Biochemist: A tryptophan on one of the target's helices stands out at this site. The target is lipopolysaccharide core heptose(II)-phosphate phosphatase from Enterobacteriaceae, possibly just one domain: MQNYNLYSSNTVRTIQSATWFSAGRSLTVDKKMMDCGSGIYASINTLLKKSQNKNIVIFTHNHCLTYIAKNKRGVKFDPDYLNALVMHAENGKLFLDGEFVPG

The starting design is a 71-residue minibinder: MSAFKFKFSPRRRSSERRTYVIVINAGAAQSRRLRELAEMAILYLDNMSQGREPDARRLRREVRRALRRRR

Modelled complex:
């Protein structure tokens, strides 16, 4: 069983979604997860450090996913609700591995 | 139930464990879909931590089975 820590940005919608996802895990709110520009990677790395490099799950906003997909892969991604990006961290760098697109 | 898509980098040659980050666009309060995503994330992380790339169809079937067993 893999351990992971759960985070969300500081809005009602992200907190509610993350709470339903939590299934008994703690949720940590981090308002920097609303900042969906080039600083998003530093914010994610900060969460990885707080999580002692455990896997993390982050509930945020569509334009954060859109930015990451464009910036990392040069693709246009307009996520619907609960669409997700899968990334991994290696040597302080973040890599976009793929997308979860239900539907 | 809609199908999940997975697009993976082709590389899984490293035997090192990777630290994964799943970034989710928040949804409306549709609890069944949120629970399905939670099960998918857990199974995905378990497979990748063992150096195994998950098969999207099998993963989806396992998630559906788990959700059907719940009232």
């Amino acid at each position: 069983m893999q351990n992971y820590n759960l985070y969300s940005s500081n809005t009602v919608r992200t907190i509610q979604s993350a709470t339903w996802f939590s299934a008994g895990r703690s949720l940590t709110v981090d308002k920097k997860m609303m900042d969906c520009g080039s600083g998003i990677y530093a914010s994610i790395n900060t969460l990885l450090k707080k999580s002692q490099n455990k896997n993390i799950v982050i509930f945020t906003h569509n334009h954060c996913l859109t930015y990451i997909a464009k910036n990392k892969r040069g693709v246009k991604f307009d996520p619907d609700y609960l669409n997700a990006l899968v990334m991994h961290a290696e040597n302080g760098k973040l890599f976009l591995d793929g997308e979860f697109v239900p539907g | 139930m809609s199908a999940f898509k997975f697009k993976f980098s082709p590389r899984r040659r490293s035997s090192e464990r990777r630290t994964y980050v799943i970034v989710i666009n928040a949804g409306a309060a549709q609890s069944r879909r949120l629970r399905e995503l939670a099960e998918m994330a857990i199974l995905y992380l378990d497979n990748m931590s063992q150096g195994r790339e998950p098969d999207a169809r099998r993963l989806r079937r396992e998630v559906r089975r788990a959700l059907r067993r719940r009232r």

How do they meet?

Structural biologist: That tryptophan, Trp20, lies against the binder's helix, while binder residues 19 to 25 form a strand paired with two target strands. All structures and binding outcomes here are computer predictions, not measurements. Each round is compared with the working design, which changes only when predicted binding improves.

Biochemist: What do V23K and D46W do?

Structural biologist: Binder Val23 packs against target Leu65, and binder Asp46 against target Gln2. Predicted binding is greatly reduced, and no reliable complex emerges. Burying lysine among hydrophobic residues is a plausible cause, but the tryptophan could contribute.

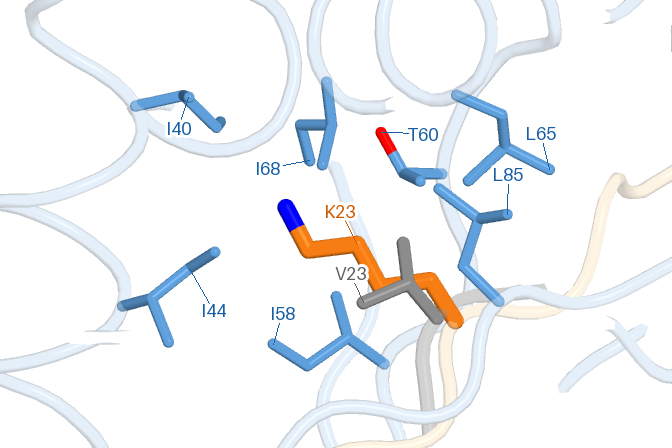
V23K near target Ile58, Leu65 and Leu85, with the old side chain gray, the new one orange and target residues blue. Throughout, dashed lines are the polar contacts of just the one model drawn; the text follows the consensus of the predictions, so the two can differ.

Biochemist: And I42D?

Structural biologist: Binder Ile42 only grazes target Met1 and Tyr4. Predicted binding is improved, so this becomes the working design. Aspartate also brushes target Gln2 and Arg25, and binder Arg18 gains a salt bridge to target Glu90. An acid may suit this partly polar spot, though such light contacts explain little.

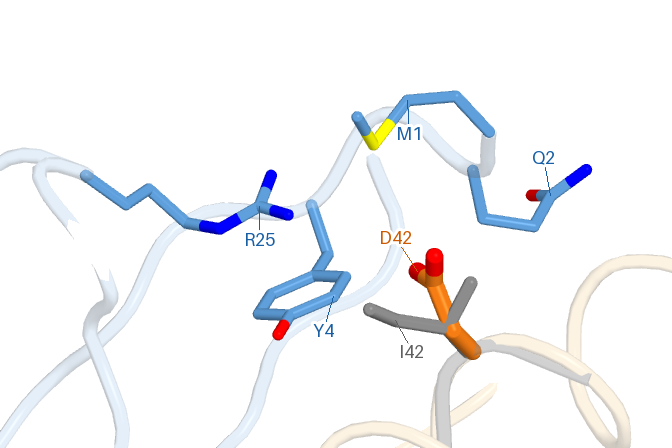
I42D with target Met1, Gln2, Tyr4 and Arg25.

Biochemist: What about F4L, I24L and S31Y?

Structural biologist: On the target, Phe4 touches Leu82, Val101 and Pro102; Ile24 touches Phe21, Val57, Phe59, Leu82 and Ala84; Ser31 touches Trp20. Together the mutations reduce predicted binding. Tyrosine keeps its partner, but the leucine at 4 loses its packing and the one at 24 retains only target Phe59 and Ala84. Thinner hydrophobic packing probably costs.

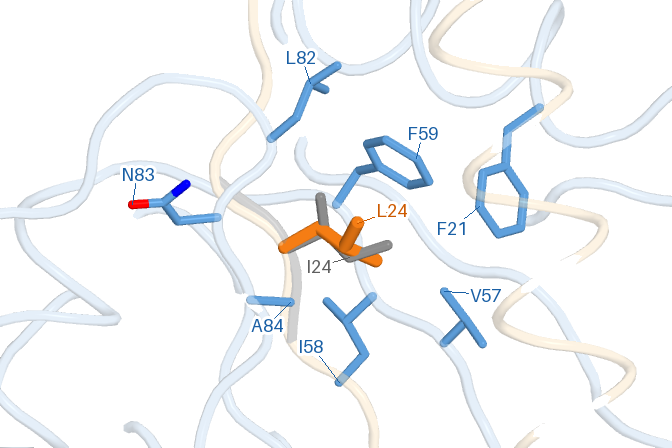
I24L with target Phe21, Val57, Phe59, Leu82 and Ala84.

Biochemist: Y20Q by itself?

Structural biologist: Binder Tyr20 rests on target Asn55 and His88. Predicted binding is essentially unchanged. Glutamine gives up the histidine but keeps the backbone hydrogen bonds, so the ring seems dispensable.

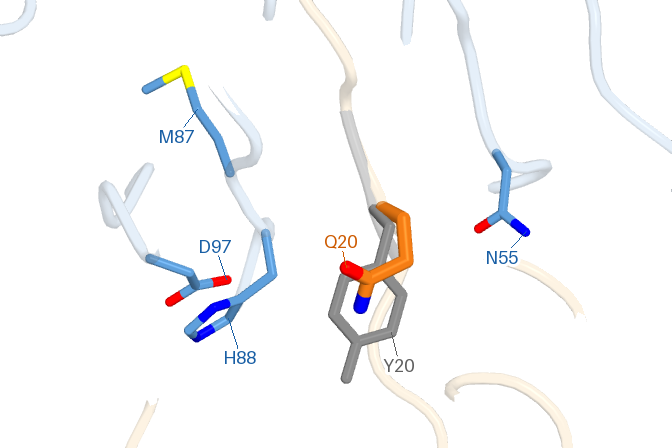
Y20Q with target Asn55 and His88.

Biochemist: Then K7A, A28V and L37G?

Structural biologist: Binder Lys7 forms a salt bridge with target Glu99, Ala28 skims target Ser17 and Tyr81, and Leu37 packs against target Phe21 and Leu82. Predicted binding is reduced. The salt bridge and leucine packing vanish, while valine adds little. Either loss might matter, and glycine also tends to destabilize helices.

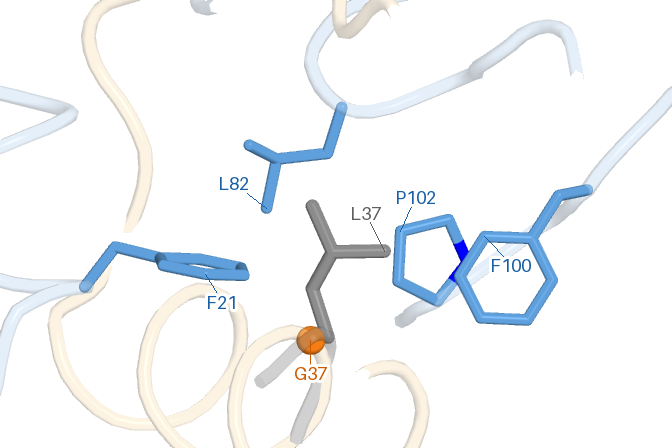
L37G with target Phe21, Leu82, Phe100 and Pro102.

Biochemist: How does A29S fare?

Structural biologist: Binder Ala29 touches target Gln16. There is no real change in predicted binding. Serine makes no lasting contact, suggesting a peripheral position.

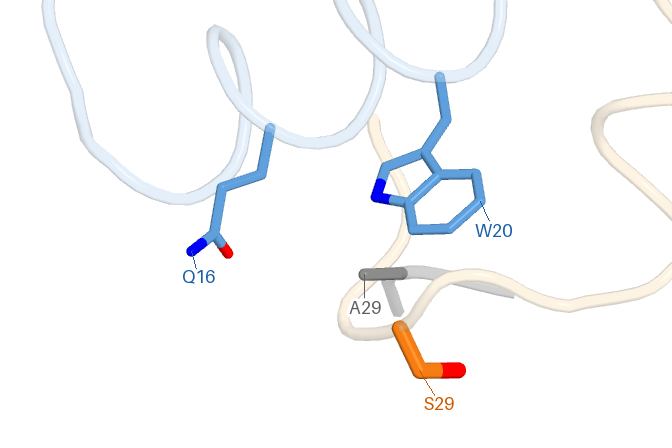
A29S with target Gln16 and Trp20.

Biochemist: And V23A?

Structural biologist: Binder Val23 packs against target Leu65 and pairs with the backbone of target Leu85. Predicted binding holds steady. Alanine keeps only the pairing, so the valine's bulk appears optional.

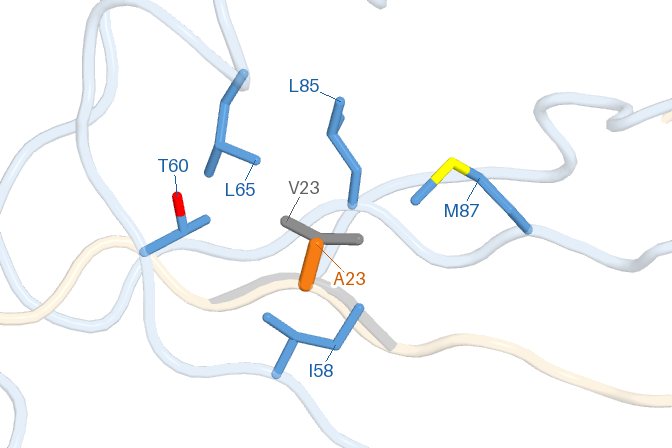
V23A with target Leu65 and Leu85.

Biochemist: What comes of S31P, L34I and L43T?

Structural biologist: Binder Ser31 touches target Trp20; Leu34 touches target Ser17, Trp20, Phe59 and Leu82; Leu43 has no steady partner. The trio improves predicted binding and joins the working design. Proline stays on the tryptophan, isoleucine packs against target Trp20, Phe21 and Leu82, and threonine remains free. Proline may steady the helix's start and isoleucine may fit the aromatic patch better, but their effects aren't separated.

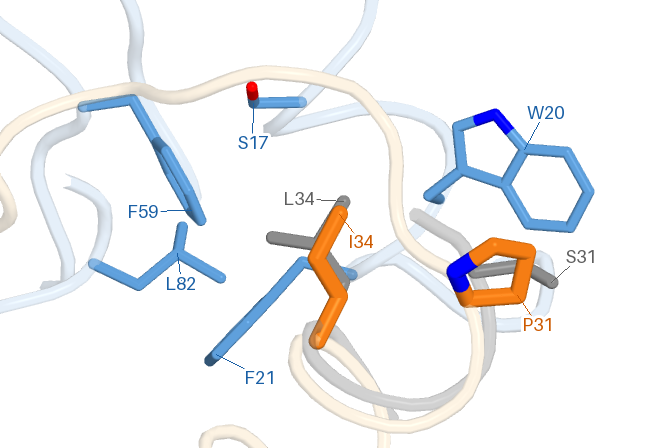
L34I and S31P with target Trp20, Phe21 and Leu82.

Biochemist: S2I with F6M?

Structural biologist: Binder Ser2 contacts target Pro102, and Phe6 contacts target Phe100. Predicted binding stays about level. Isoleucine spreads over target residues 100 to 102, while methionine shifts to target Asp97, so gain and loss may cancel.

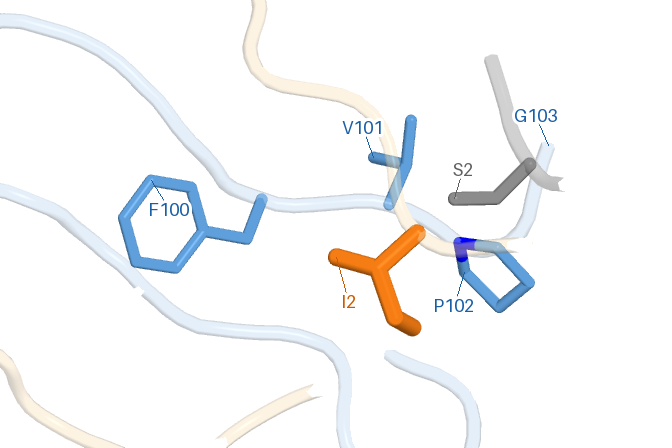
S2I with target Phe100, Val101 and Pro102.

Biochemist: What about K5H and R33Q?

Structural biologist: Binder Lys5 is just within reach of target Glu99 and Phe100, as Arg33 is of target Leu82. The pair leaves predicted binding unchanged. Both replacements make equally faint contact, so there was probably little to lose.

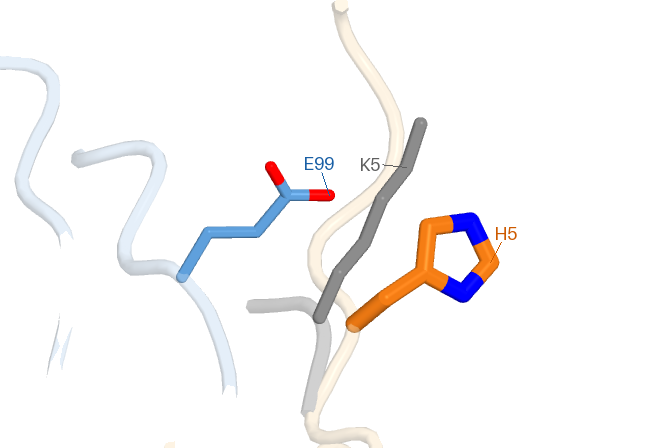
K5H with target Glu99.

Biochemist: And Y20K, V21L and G27I?

Structural biologist: Binder Tyr20 lies on target Asn55 and His88, Val21 sits among target Ile44, Leu48, Ile56 and Met87, and Gly27 hydrogen-bonds to target Ser17. Predicted binding is reduced. Lysine drops the histidine, leucine trades target Ile44 for His88 and Leu94, and isoleucine reaches target Tyr81 and Leu82. These contacts don't explain the decline, though replacing glycine might strain the loop.

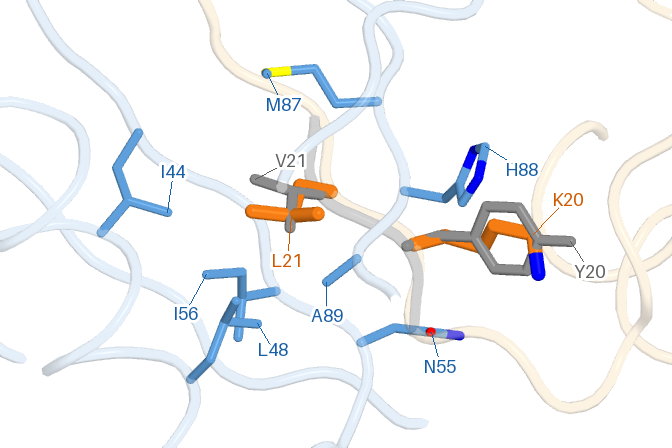
V21L and Y20K with target Leu48, Asn55, Ile56 and Met87.

Biochemist: R12K alone?

Structural biologist: Binder Arg12 forms a salt bridge with target Glu90. Predicted binding is about the same. Lysine holds no stable contact, so that bridge likely contributes little.

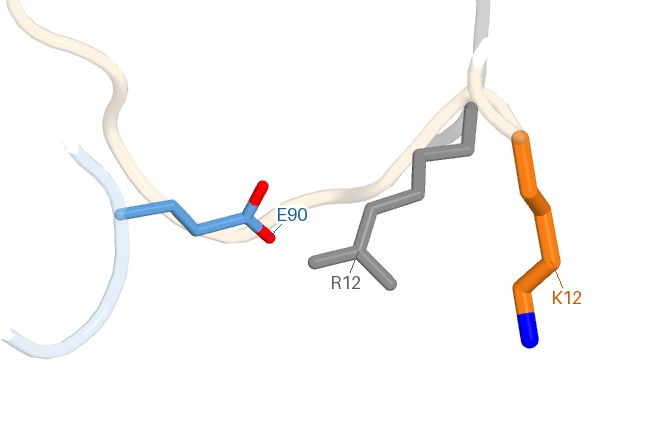
R12K with target Glu90.

Biochemist: How about K7T and N25I?

Structural biologist: Binder Lys7 now pairs with the backbone of target Gly98, and Asn25 hydrogen-bonds to the backbone of target Asn62, Pro79 and Asp80. Predicted binding is effectively unchanged. Threonine makes only glancing contacts. Isoleucine loses those side-chain bonds but keeps the strand pairing and adds packing on target Tyr81, perhaps compensating.

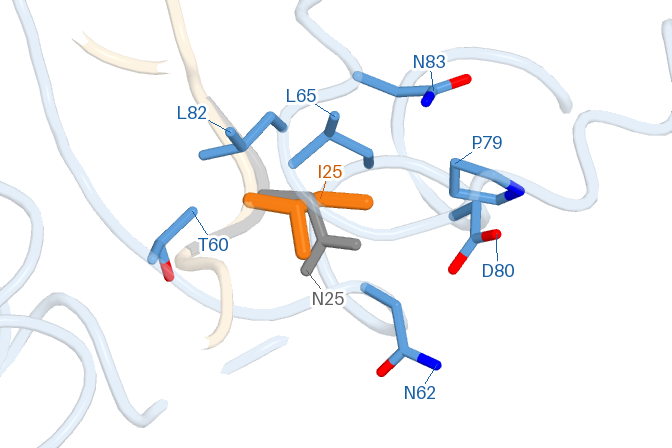
N25I with target Asn62, Leu65, Pro79 and Asp80.

Biochemist: And N25D with L37F?

Structural biologist: Binder Asn25 has those same bonds, and Leu37 lies against target Phe21 and Leu82. This round reduces predicted binding. Aspartate loses the bonds to target Pro79 and Asp80, while phenylalanine adds target Ala84 and Phe100. A charge facing backbone carbonyls may be costly, though the larger ring could also crowd the site.

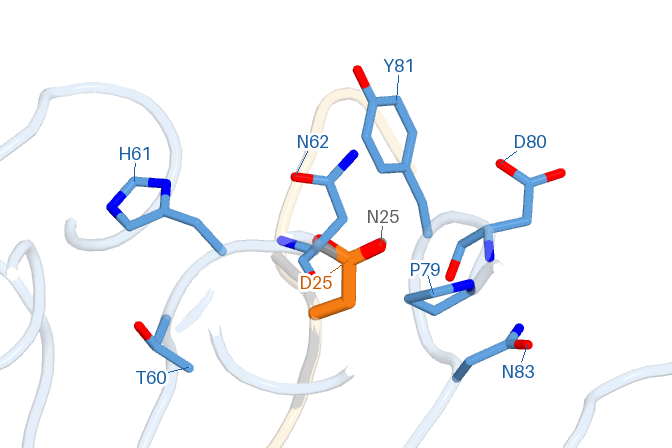
N25D with target Asn62, Pro79, Asp80 and Tyr81.

Biochemist: What happens with A3W, Y20L and V21E?

Structural biologist: Binder Ala3 skims the target's C-terminus, Tyr20 touches target Asn55 and His88, and Val21 occupies the pocket by target Leu48, Ile56 and Met87. Predicted binding is sharply reduced. Tryptophan hardly engages and leucine keeps the tyrosine's partners. Glutamate bonds to the backbone of target His88, but its charge sits in hydrophobic surroundings, making it the likeliest culprit.

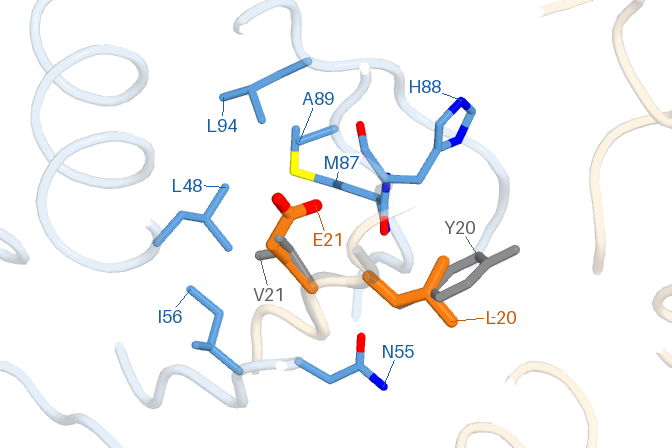
V21E and Y20L with target Leu48, Asn55, Ile56, Met87 and His88.

Biochemist: K7M and V21M?

Structural biologist: Binder Lys7 has its backbone bond to target Gly98, and Val21 is in that same pocket. Predicted binding is improved, and both enter the working design. Binder Met7 packs against target Arg73, Leu96 and Asp97, while Met21 leaves target Ile44 but reaches His88, Ala89 and Leu94. Flexible nonpolar chains may fill these spaces well, though neither earns the credit alone.

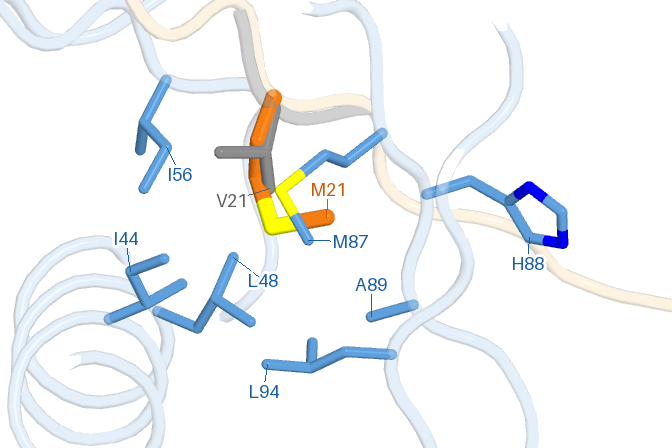
V21M with target Leu48, Ile56, Met87, Ala89 and Leu94.

Biochemist: What of Y20Q, A26P and G27P?

Structural biologist: Binder Tyr20 contacts target Asn55 and His88; Ala26 packs against target Arg13, Thr14 and Phe59 and pairs with Thr60; Gly27 bonds to target Ser17. Predicted binding is reduced. Glutamine again loses the histidine, which was tolerated earlier. The prolines lack backbone amide hydrogens and lose the bonds to target Thr60 and Ser17, a more likely explanation.

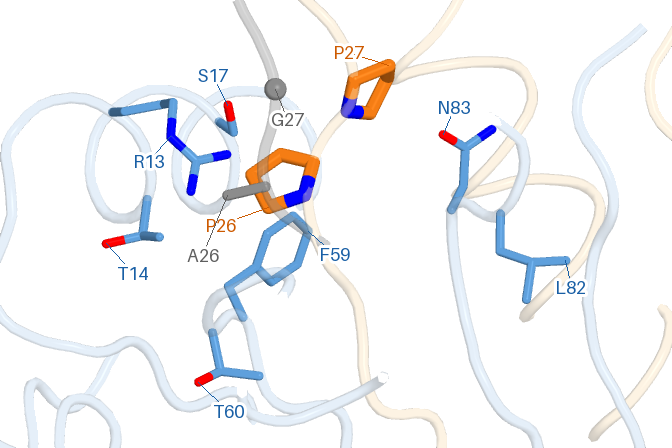
A26P and G27P with target Arg13, Thr14, Ser17 and Thr60.

Biochemist: And N25I with A26P?

Structural biologist: Binder Asn25 bonds to target Asn62, Pro79 and Asp80, and Ala26 to target Thr60. The combination reduces predicted binding. Isoleucine packs broadly without those bonds, and proline loses target Thr60 and Phe59. Since N25I was tolerated in another background, suspicion falls on proline.

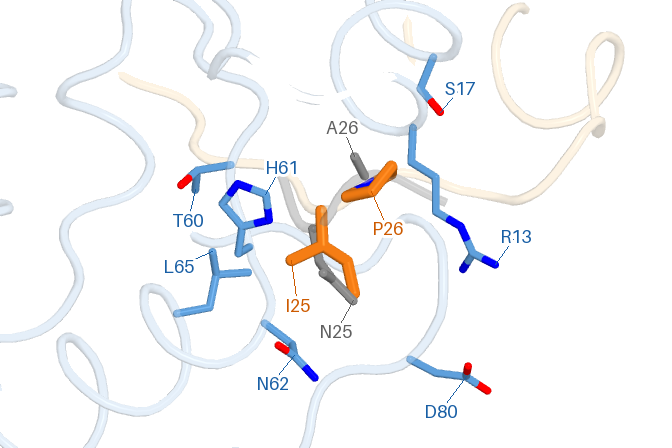
N25I and A26P with target Arg13, Thr60, Asn62 and Leu65.

Biochemist: Which design comes out best?

Structural biologist: The one carrying K7M, V21M, S31P, L34I, I42D and L43T, with a confidently modelled interface and predicted binding greatly improved over the start: MSAFKFMFSPRRRSSERRTYMIVINAGAAQPRRIRELAEMADTYLDNMSQGREPDARRLRREVRRALRRRR

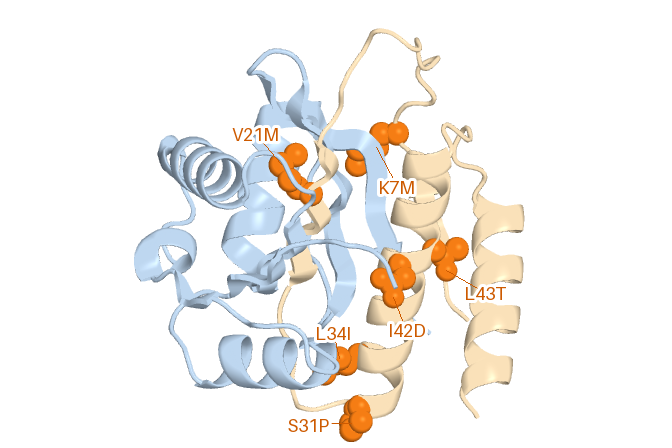
The whole complex, target pale blue and binder pale orange, with side chains that differ from the start as orange spheres.

Biochemist: So what does this target want?

Structural biologist: The predictions favor a binder strand at 19 to 26 with its backbone pairing intact. They favor nonpolar side chains at 21 and 24, with methionine in the pocket by target Leu48 and Met87, and isoleucine against target Phe21 and Phe59. Position 23 accepts valine or alanine, and 25 asparagine or, in one pairing, isoleucine.

In the binder's helix, they favor Pro31, Ile34 and Leu37 over the target's Trp20, Phe21 and Leu82, plus aspartate at 42. Methionine at 7 appears to suit the patch by target Leu96. Binder positions 12, 20 and 29 look forgiving. Charges at 21, 23 or 25, proline at 26, replacing Gly27 and glycine at 37 all look worth avoiding, although each appeared only alongside other mutations.